# Side-chain changes in a minibinder for a type III secretion chaperone

The target is a type III secretion system chaperone from Hydrogenophaga.

Target sequence: MDRFELGGWLQSLHDDAALAGAGVLAADSAAHLILVDDLWVLVSLDEEDQRLRIDVVLADPPESLTDATLHRELLRWHFERPYDLQHLQFALAADGTVVCHSDWPLEPDTPLDTLTEQLHDLVDAVQDAWCQVCAQGLLALAARPARSGSASIANNELS

Starting binder sequence: SRSAEEQLAAVEKIRDVTKRAIERAKEEGLDPAEIFVDVEKLVEGLTEAEARQVRRATLLAVMRMEQGKEPRITVALMQRGRTFVVQ

Predicted structure:
């Protein structure tokens, strides 16, 4: 795959309902930022090594979920993740935004429809993992006894 | 693979449980942590795959509510190559 094939593929996705509103893609770029299922996705082509580098930008977590709790749950997720998700790596951008990285070797003659299906599956897997991390963080906050934070205040209001 | 009828029944179950979680959260003024304590009770008796989908749908709805938006309950149908099975 070269950069023009990349641009053509991602432009064809732009015409699909899942990518509606992504705008006009630069046809000769080695990297594209697209919208997939309400998440921004950076797709980069390494032409020399024939790999796609994919970064999914996650939405902000629930406001009550502190950075410390979120980061602890992300570390736990990396340790416990299933073997088929070992290619997913969460990281922090400089501004604290959470990004999930995946790196795909491109096989010769892979159909573009197969790549499209794989991209949707990746974004869906990342979204699922993100939601589980956030939910586990919220449950961990609720399990803390009488500490500062929403759980302690809520218990006083309910009793 | 499941038949289309079985997949639609699973989707309806997930939507119903998620809808109950969100409705109770609004009625009782629950914060997100309290919502997820409630969700864990509501998903008792569901398969792990169904429970994961309820947690996902609920979290996305909570995040929309924090942005001042209407919560939306979105459940993806299980399709080949779109499996969210926790192992």
């Amino acid at each position: 795959m070269d950069r023009f094939e990349l641009g053509g593929w991602l432009q064809s996705l732009h015409d699909d309902a899942a990518l509606a509103g992504a705008g006009v893609l630069a046809a000769d770029s080695a990297a594209h930022l697209i919208l997939v299922d309400d998440l921004w996705v950076l797709v980069s082509l390494d032409e020399e090594d024939q790999r796609l580098r994919i970064d999914v930008v996650l939405a902000d977590p629930p406001e009550s979920l502190t950075d410390a709790t979120l980061h602890r749950e992300l570390l736990r997720w990396h340790f416990e993740r299933p073997y088929d998700l070992q290619h997913l790596q969460f990281a922090l951008a400089a501004d604290g935004t959470v990004v999930c990285h995946s790196d795909w070797p491109l096989e010769p003659d892979t159909p573009l429809d197969t790549l499209t299906e794989q991209l949707h599956d990746l974004v869906d897997a990342v979204q699922d993992a993100w939601c589980q991390v956030c939910a586990q963080g919220l449950l961990a906050l609720a399990a803390r006894p009488a500490r500062s934070g929403s759980a302690s205040i809520a218990n006083n209001e309910l009793s | 693979s499941r038949s289309a009828e079985e997949q639609l029944a699973a989707v309806e179950k997930i939507r119903d449980v998620t809808k109950r979680a969100i409705e109770r959260a609004k009625e009782e003024g629950l914060d997100p942590a309290e919502i997820f304590v409630d969700v864990e009770k509501l998903v008792e008796g569901l398969t792990e795959a169904e429970a994961r989908q309820v947690r996902r749908a609920t979290l996305l709805a909570v995040m929309r509510m924090e942005q001042g938006k209407e919560p939306r309950i979105t459940v993806a149908l299980m399709q080949r190559g779109r499996t969210f099975v926790v192992q």

All structures and binding effects described here are computed predictions rather than measurements.

## Polar contacts on helix 3

The first mutant, E66D, is predicted to bind far more weakly than the starting design, which remains the running best. Binder E66 lies against target P62 and hydrogen-bonds to the backbone of target E63, whereas the mutant cannot be placed reliably on the target. Aspartate keeps the charge but is one methylene shorter, so reach probably matters here.

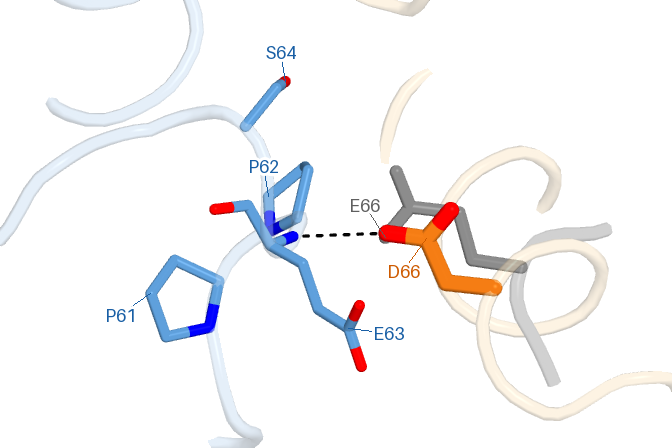
E66D beside target P61, P62, E63 and S64, with the old side chain in gray, the new one in orange and target residues in blue. Dashes in these pictures mark polar contacts in a single prediction; the text counts only contacts that most of the models share.

The predicted effect of R52Q is a large drop in target engagement. Binder R52 forms a salt bridge with target D128, and both rests against target Q132 and makes a backbone hydrogen bond with it. With glutamine, no dependable bound arrangement emerges. Glutamine can donate hydrogen bonds but is shorter and neutral, which suggests that the site needs arginine's charge, its length or both.

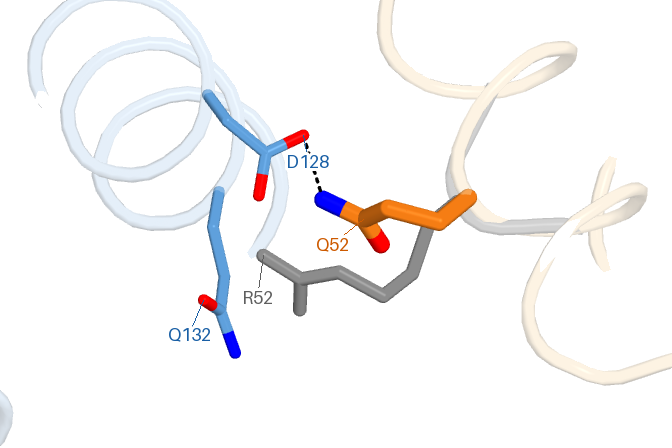
R52Q with target D128 and Q132.

## Helix 2 and the loop before it

Relative to the running best, D31P with V37T greatly weakens the modelled association. Binder D31 is a loop residue with no lasting target contact, and V37 on helix 2 only grazes target L139 and A142. The mutant's binding mode is uncertain, and such slight contacts do not explain why. Proline restricts the backbone and threonine adds polarity, so either might disturb the binder's own structure.

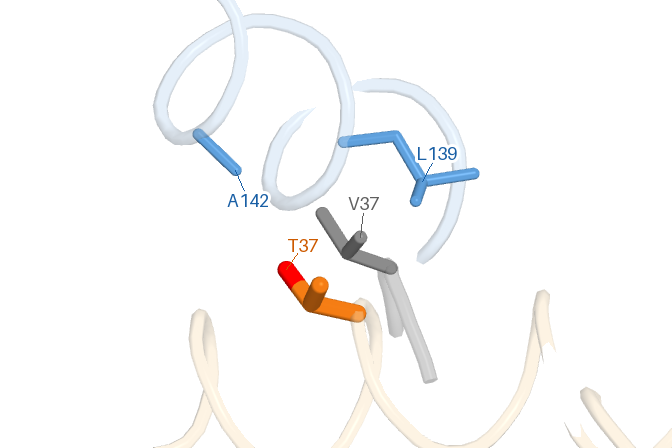
V37T with target L139 and A142.

The interaction made by the P32W variant is predicted to lose much of its strength against the running best. Binder P32, at the start of helix 2, sits against target L138, and no convincing complex is found with tryptophan there. The large indole may not fit where the compact proline ring does.

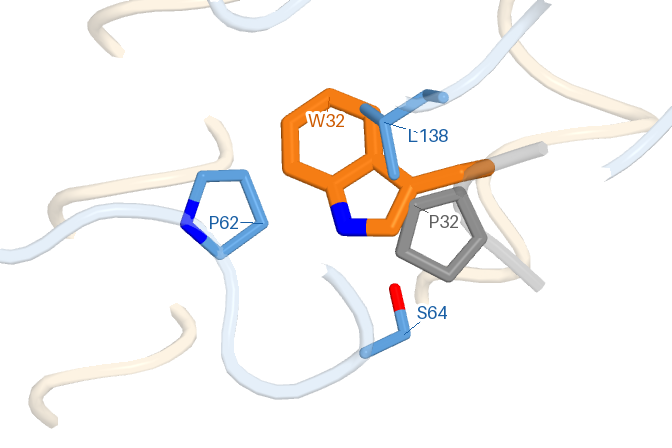
P32W with target P62, S64 and L138.

## The strands and the neighbouring helices

With T83K, predicted target engagement improves over the running best. Binder T83, on strand 2, has no persistent contact with the target, while K83 forms a salt bridge with target D37. Elsewhere, binder M78 settles against target H120, and binder G81 gains a backbone hydrogen bond to target D121. The long, positive lysine appears to reach a charge that threonine cannot, perhaps steadying this whole edge of the binder. T83K is carried forward in the new running best.

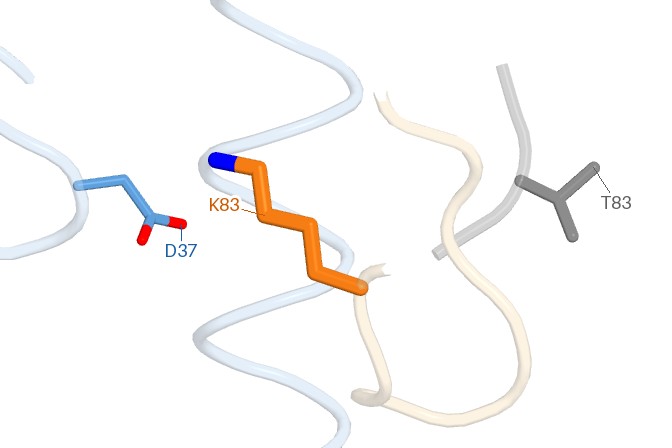
T83K with target D37, the old binder overlaid on the new pose.

Relative to the running best, A33F with E40I sharply weakens the computed association. Binder A33 touches target A142, and phenylalanine extends that contact to target L138 and L141. Binder I40 meets target L139, as E40 does. However, the binder shifts, separating its P32 from target L138 and its M78 from target D124, and breaking the G81 hydrogen bond. The added nonpolar surface seems not to repay these losses, though neither change can be blamed alone.

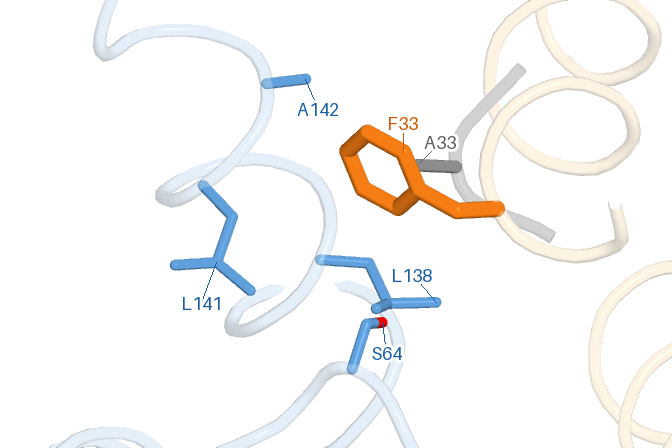
A33F with target S64, L138, L141 and A142, the old binder overlaid on the new pose.

The variant carrying P32A and F36S is expected to interact far more weakly than the running best. Binder P32 contacts target L138, and binder F36 covers target A135, L138 and L139. Once both are changed, the binder has no reliable placement. A small, polar serine is a plausible mismatch for this hydrophobic patch, but losing the proline could also contribute.

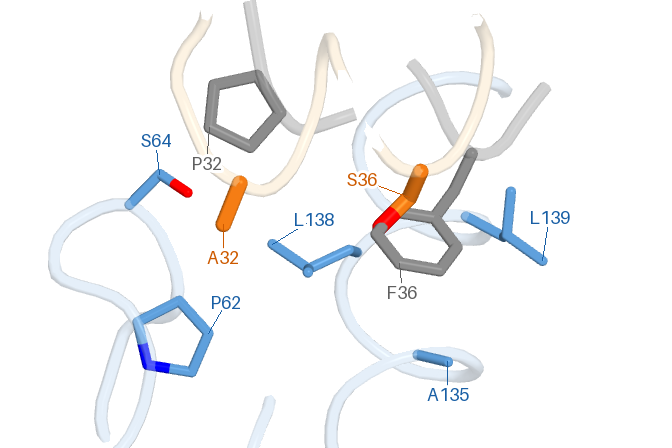
F36S and P32A with target P62, S64, A135, L138 and L139.

The modelled effect of R80L is much poorer engagement than in the running best. Binder R80, in the loop between the strands, only brushes target E117 and D121, and leucine keeps no regular contact. The G81 hydrogen bond disappears, as does the packing of binder M78 against target H120 and binder E66 against target E63. Arginine may help hold the loop near this acidic surface, since opposite charges attract even without close contact.

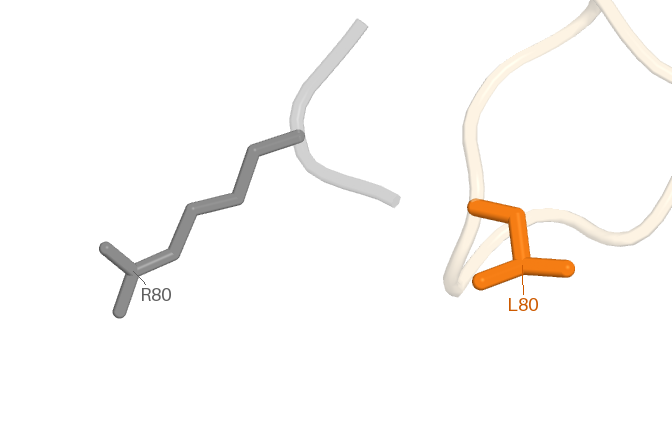
R80L, with the old binder overlaid on the new pose and no target residue near enough to draw.

## The face formed by helices 2 and 3

Relative to the running best, L59A leaves the predicted association about the same. Binder L59 nestles among target P62, C131 and C134, while alanine reaches only C131. The binder shifts, bringing its L60 against target Q127 and its V62 against target P62, but giving up the M78 contact with target H120 and the G81 hydrogen bond. The new packing may offset what is lost. The change is not kept.

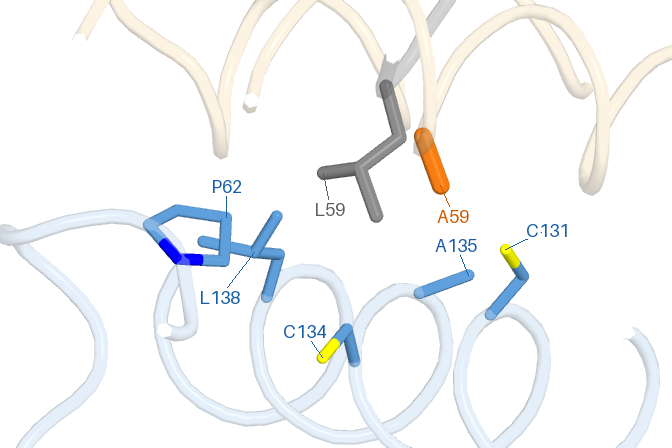
L59A with target P62, C131, C134, A135 and L138.

The interaction made by the R52H variant is computed to be far weaker than that of the running best. Arginine's links to target D128 and Q132 give way to a complex too uncertain to interpret. Histidine, like glutamine, is shorter than arginine, and it is mostly uncharged at neutral pH. This supports the idea that the position calls for a long, positive side chain.

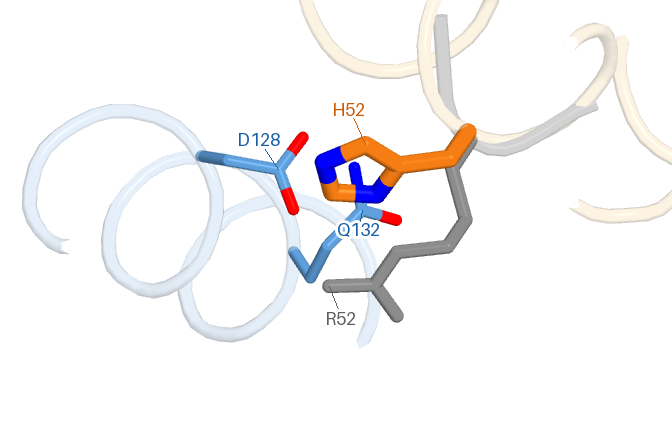
R52H with target D128 and Q132, the mutant overlaid on the earlier design's pose.

Combining P32A with R52T greatly reduces predicted engagement. Binder A32 still touches target L138, but T52 only skims target D128, without the salt bridge or the contacts with target Q132. The binder also moves and loses its G81 hydrogen bond. The other results at position 52 make the missing arginine a likely cause, although a cost from P32A cannot be excluded.

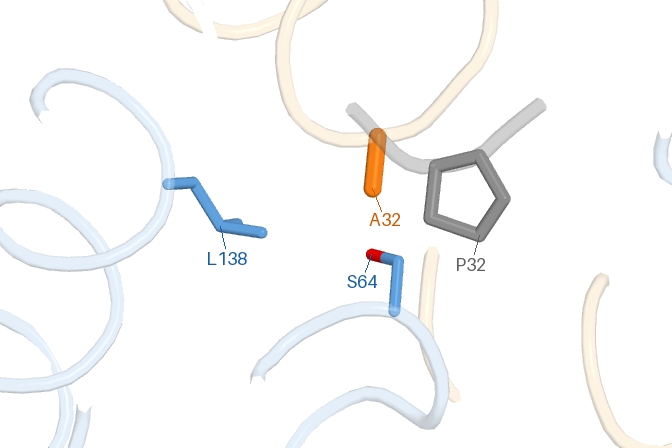
P32A with target S64 and L138.

Relative to the running best, E40S severely weakens the modelled association. Binder E40 leans on target L139, and the serine mutant has no well-defined position on the target. Although glutamate is charged at its tip, its methylene groups can pack against a leucine. Serine may be too short to do so, and it is also less favorable in a helix.

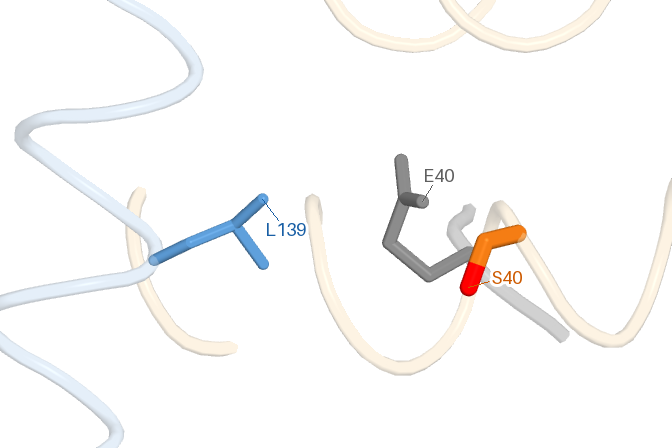
E40S with target L139, the mutant overlaid on the earlier design's pose.

The interaction made by the variant with V11A and F36M is predicted to gain strength over the running best. Binder position 11, on helix 1, has no sustained target contact before or after, while M36 covers target A135, L138 and L139 just as F36 does. Binder A33 now meets target L138, and binder R52 trades its backbone hydrogen bond with target Q132 for another hydrogen bond to that residue. Flexible methionine may fit the patch better than a rigid ring, but V11A could also act through the binder's fold. Both changes join T83K in the new running best.

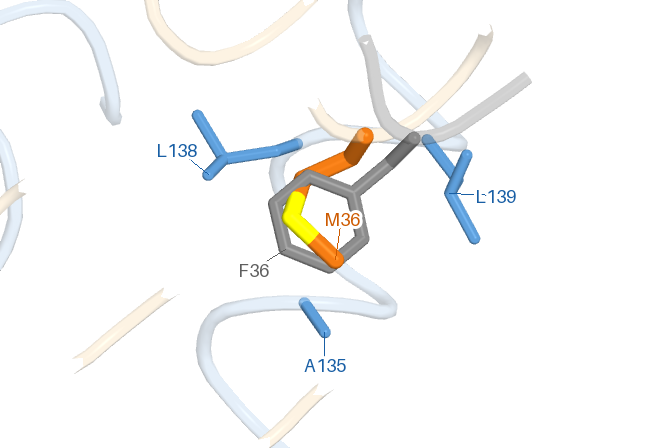
F36M with target A135, L138 and L139.

The computed effect of V37I is reduced engagement relative to the running best. Binder V37 is barely within reach of target L139 and A142, whereas isoleucine makes firm contact with A142. Binder L59 moves from target P62 to target A135, binder M36 loses A135, and binder R52 no longer rests against target Q132. The extra methyl group seems to gain a local contact at the expense of the surrounding fit.

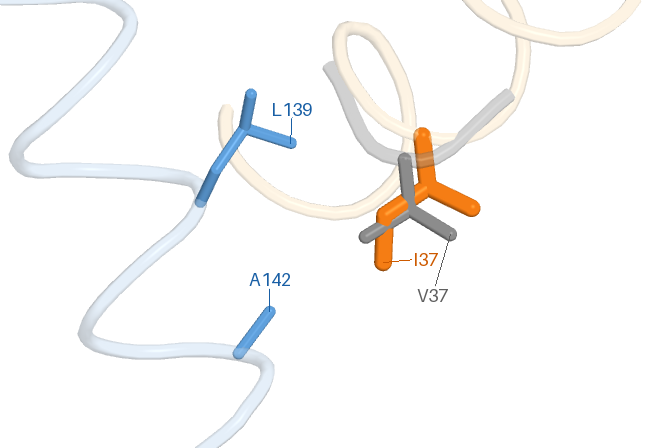
V37I with target L139 and A142.

Relative to the running best, A33L makes little difference to the expected association. Alanine touches target L138, while leucine reaches target L141 and A142. Binder R64 gains a salt bridge with target D38, and binder P32 and L59 pick up target S64 and A135, respectively. In return, packing is lost between binder R56 and target Q127, binder L59 and target P62, and binder M78 and target H120. Gains and losses appear to cancel, and A33 stays.

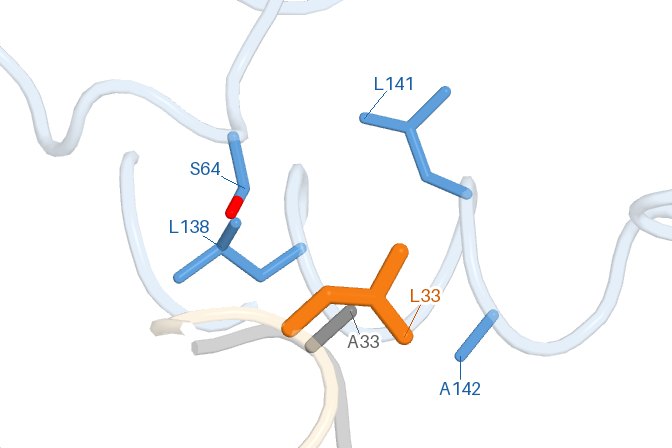
A33L with target S64, L138, L141 and A142.

The variant with P32S and L59Q is predicted to interact far more weakly than the running best. Binder P32 lies against target P62 and L138, and binder L59 against target P62, C131 and C134. No trustworthy complex is obtained with the pair changed. Both put polar groups on a largely nonpolar surface. Since alanine is tolerated at 59, burying a polar group or losing the proline is a likelier cause than simply losing leucine.

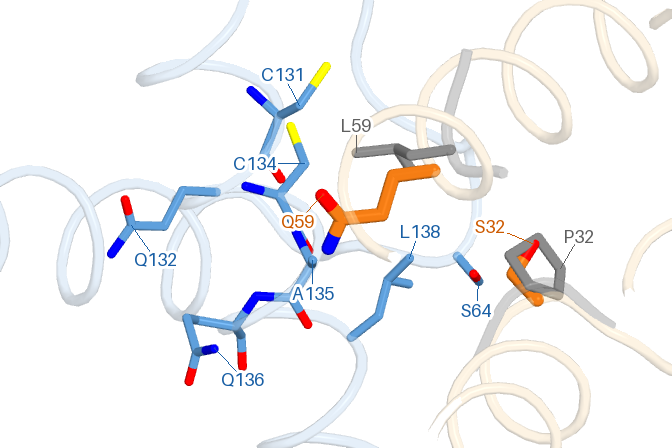
L59Q and P32S with target S64, C131, Q132, C134, A135, Q136 and L138, the mutant overlaid on the earlier design's pose.

With E40W, modelled engagement falls far below that of the running best. Tryptophan touches target L139, as glutamate does. However, target A135 now contacts binder L59 instead of M36, and binder R52 loses its hydrogen bond and packing with target Q132. With both a small and a bulky replacement faring poorly, glutamate's particular size or charge may matter beyond its contact with the leucine.

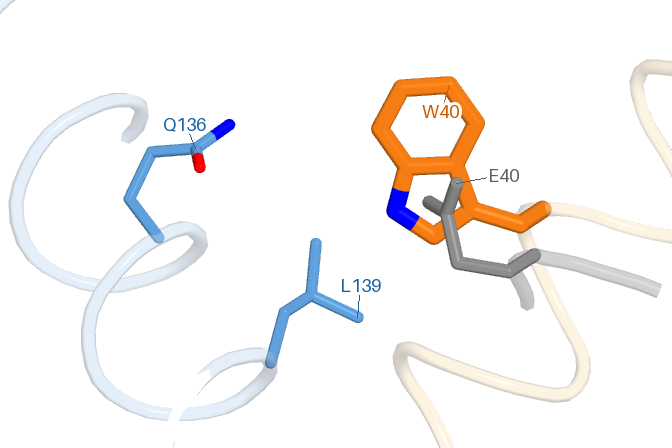
E40W with target Q136 and L139.

## Strand 2 and helix 1

Relative to the running best, T18V with K83V weakens the predicted association. Binder position 18, on helix 1, makes no consistent target contact in either form. V83 rests against target D124 but gives up the salt bridge to target D37. Binder M78 leaves target H120, binder R52 loses its hydrogen bond to target Q132, and target A135 again passes from binder M36 to L59. The lost salt bridge is a plausible cause, given the gain from T83K alone, but T18V may contribute.

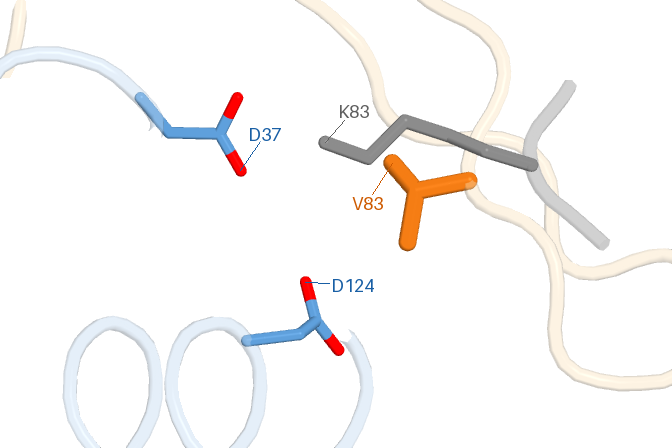
K83V with target D37 and D124.

## What this target wants from a binder

The best design overall carries V11A, F36M and T83K, and is predicted to bind far better than the starting design, with a confidently modelled interface.

Final binder sequence: SRSAEEQLAAAEKIRDVTKRAIERAKEEGLDPAEIMVDVEKLVEGLTEAEARQVRRATLLAVMRMEQGKEPRITVALMQRGRKFVVQ

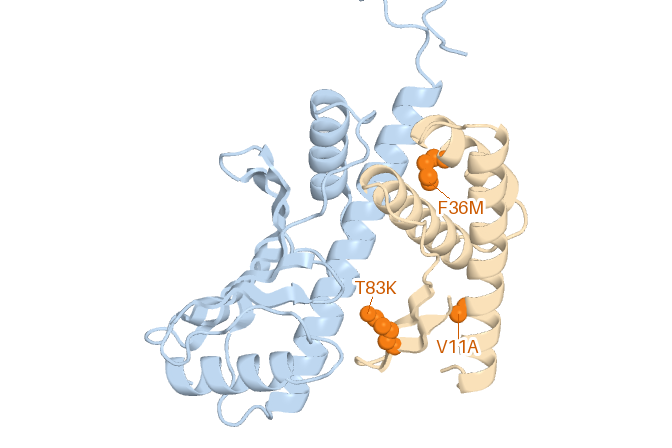
The whole final complex, with the target in pale blue, the binder in pale orange and the side chains changed by V11A, F36M and T83K as orange spheres.

The predictions favor long, positive side chains facing the target's acidic residues. Binder R52 pairs with target D128, binder R56 with target D124 and D128, and binder K83 with target D37, while binder R80 lies near target E117 and D121. Single changes support the choices at 52, 80 and 83, whereas the case for R56 rests on its contacts alone. Binder M78 and G81 add contacts along the strand edge, and binder position 66 appears to need glutamate's reach to the backbone of target E63.

Against target A135, L138 and L139, the predictions favor a close nonpolar fit from helix 2: proline at 32, a hydrophobic residue at 36 (methionine, tested only alongside V11A), valine at 37 and the stem of glutamate at 40. On helix 3, binder L59, L60 and M63 cover the surface around target P62 and C131. Leucine at binder position 33 and alanine at 59 are each tolerated without a predicted gain.

The changes to avoid, on these predictions, are removing the positive charges, shortening binder E66, replacing binder E40, placing polar groups on the hydrophobic patch and adding large aromatic rings to helix 2. A new contact is worth judging together with what it displaces elsewhere in the interface.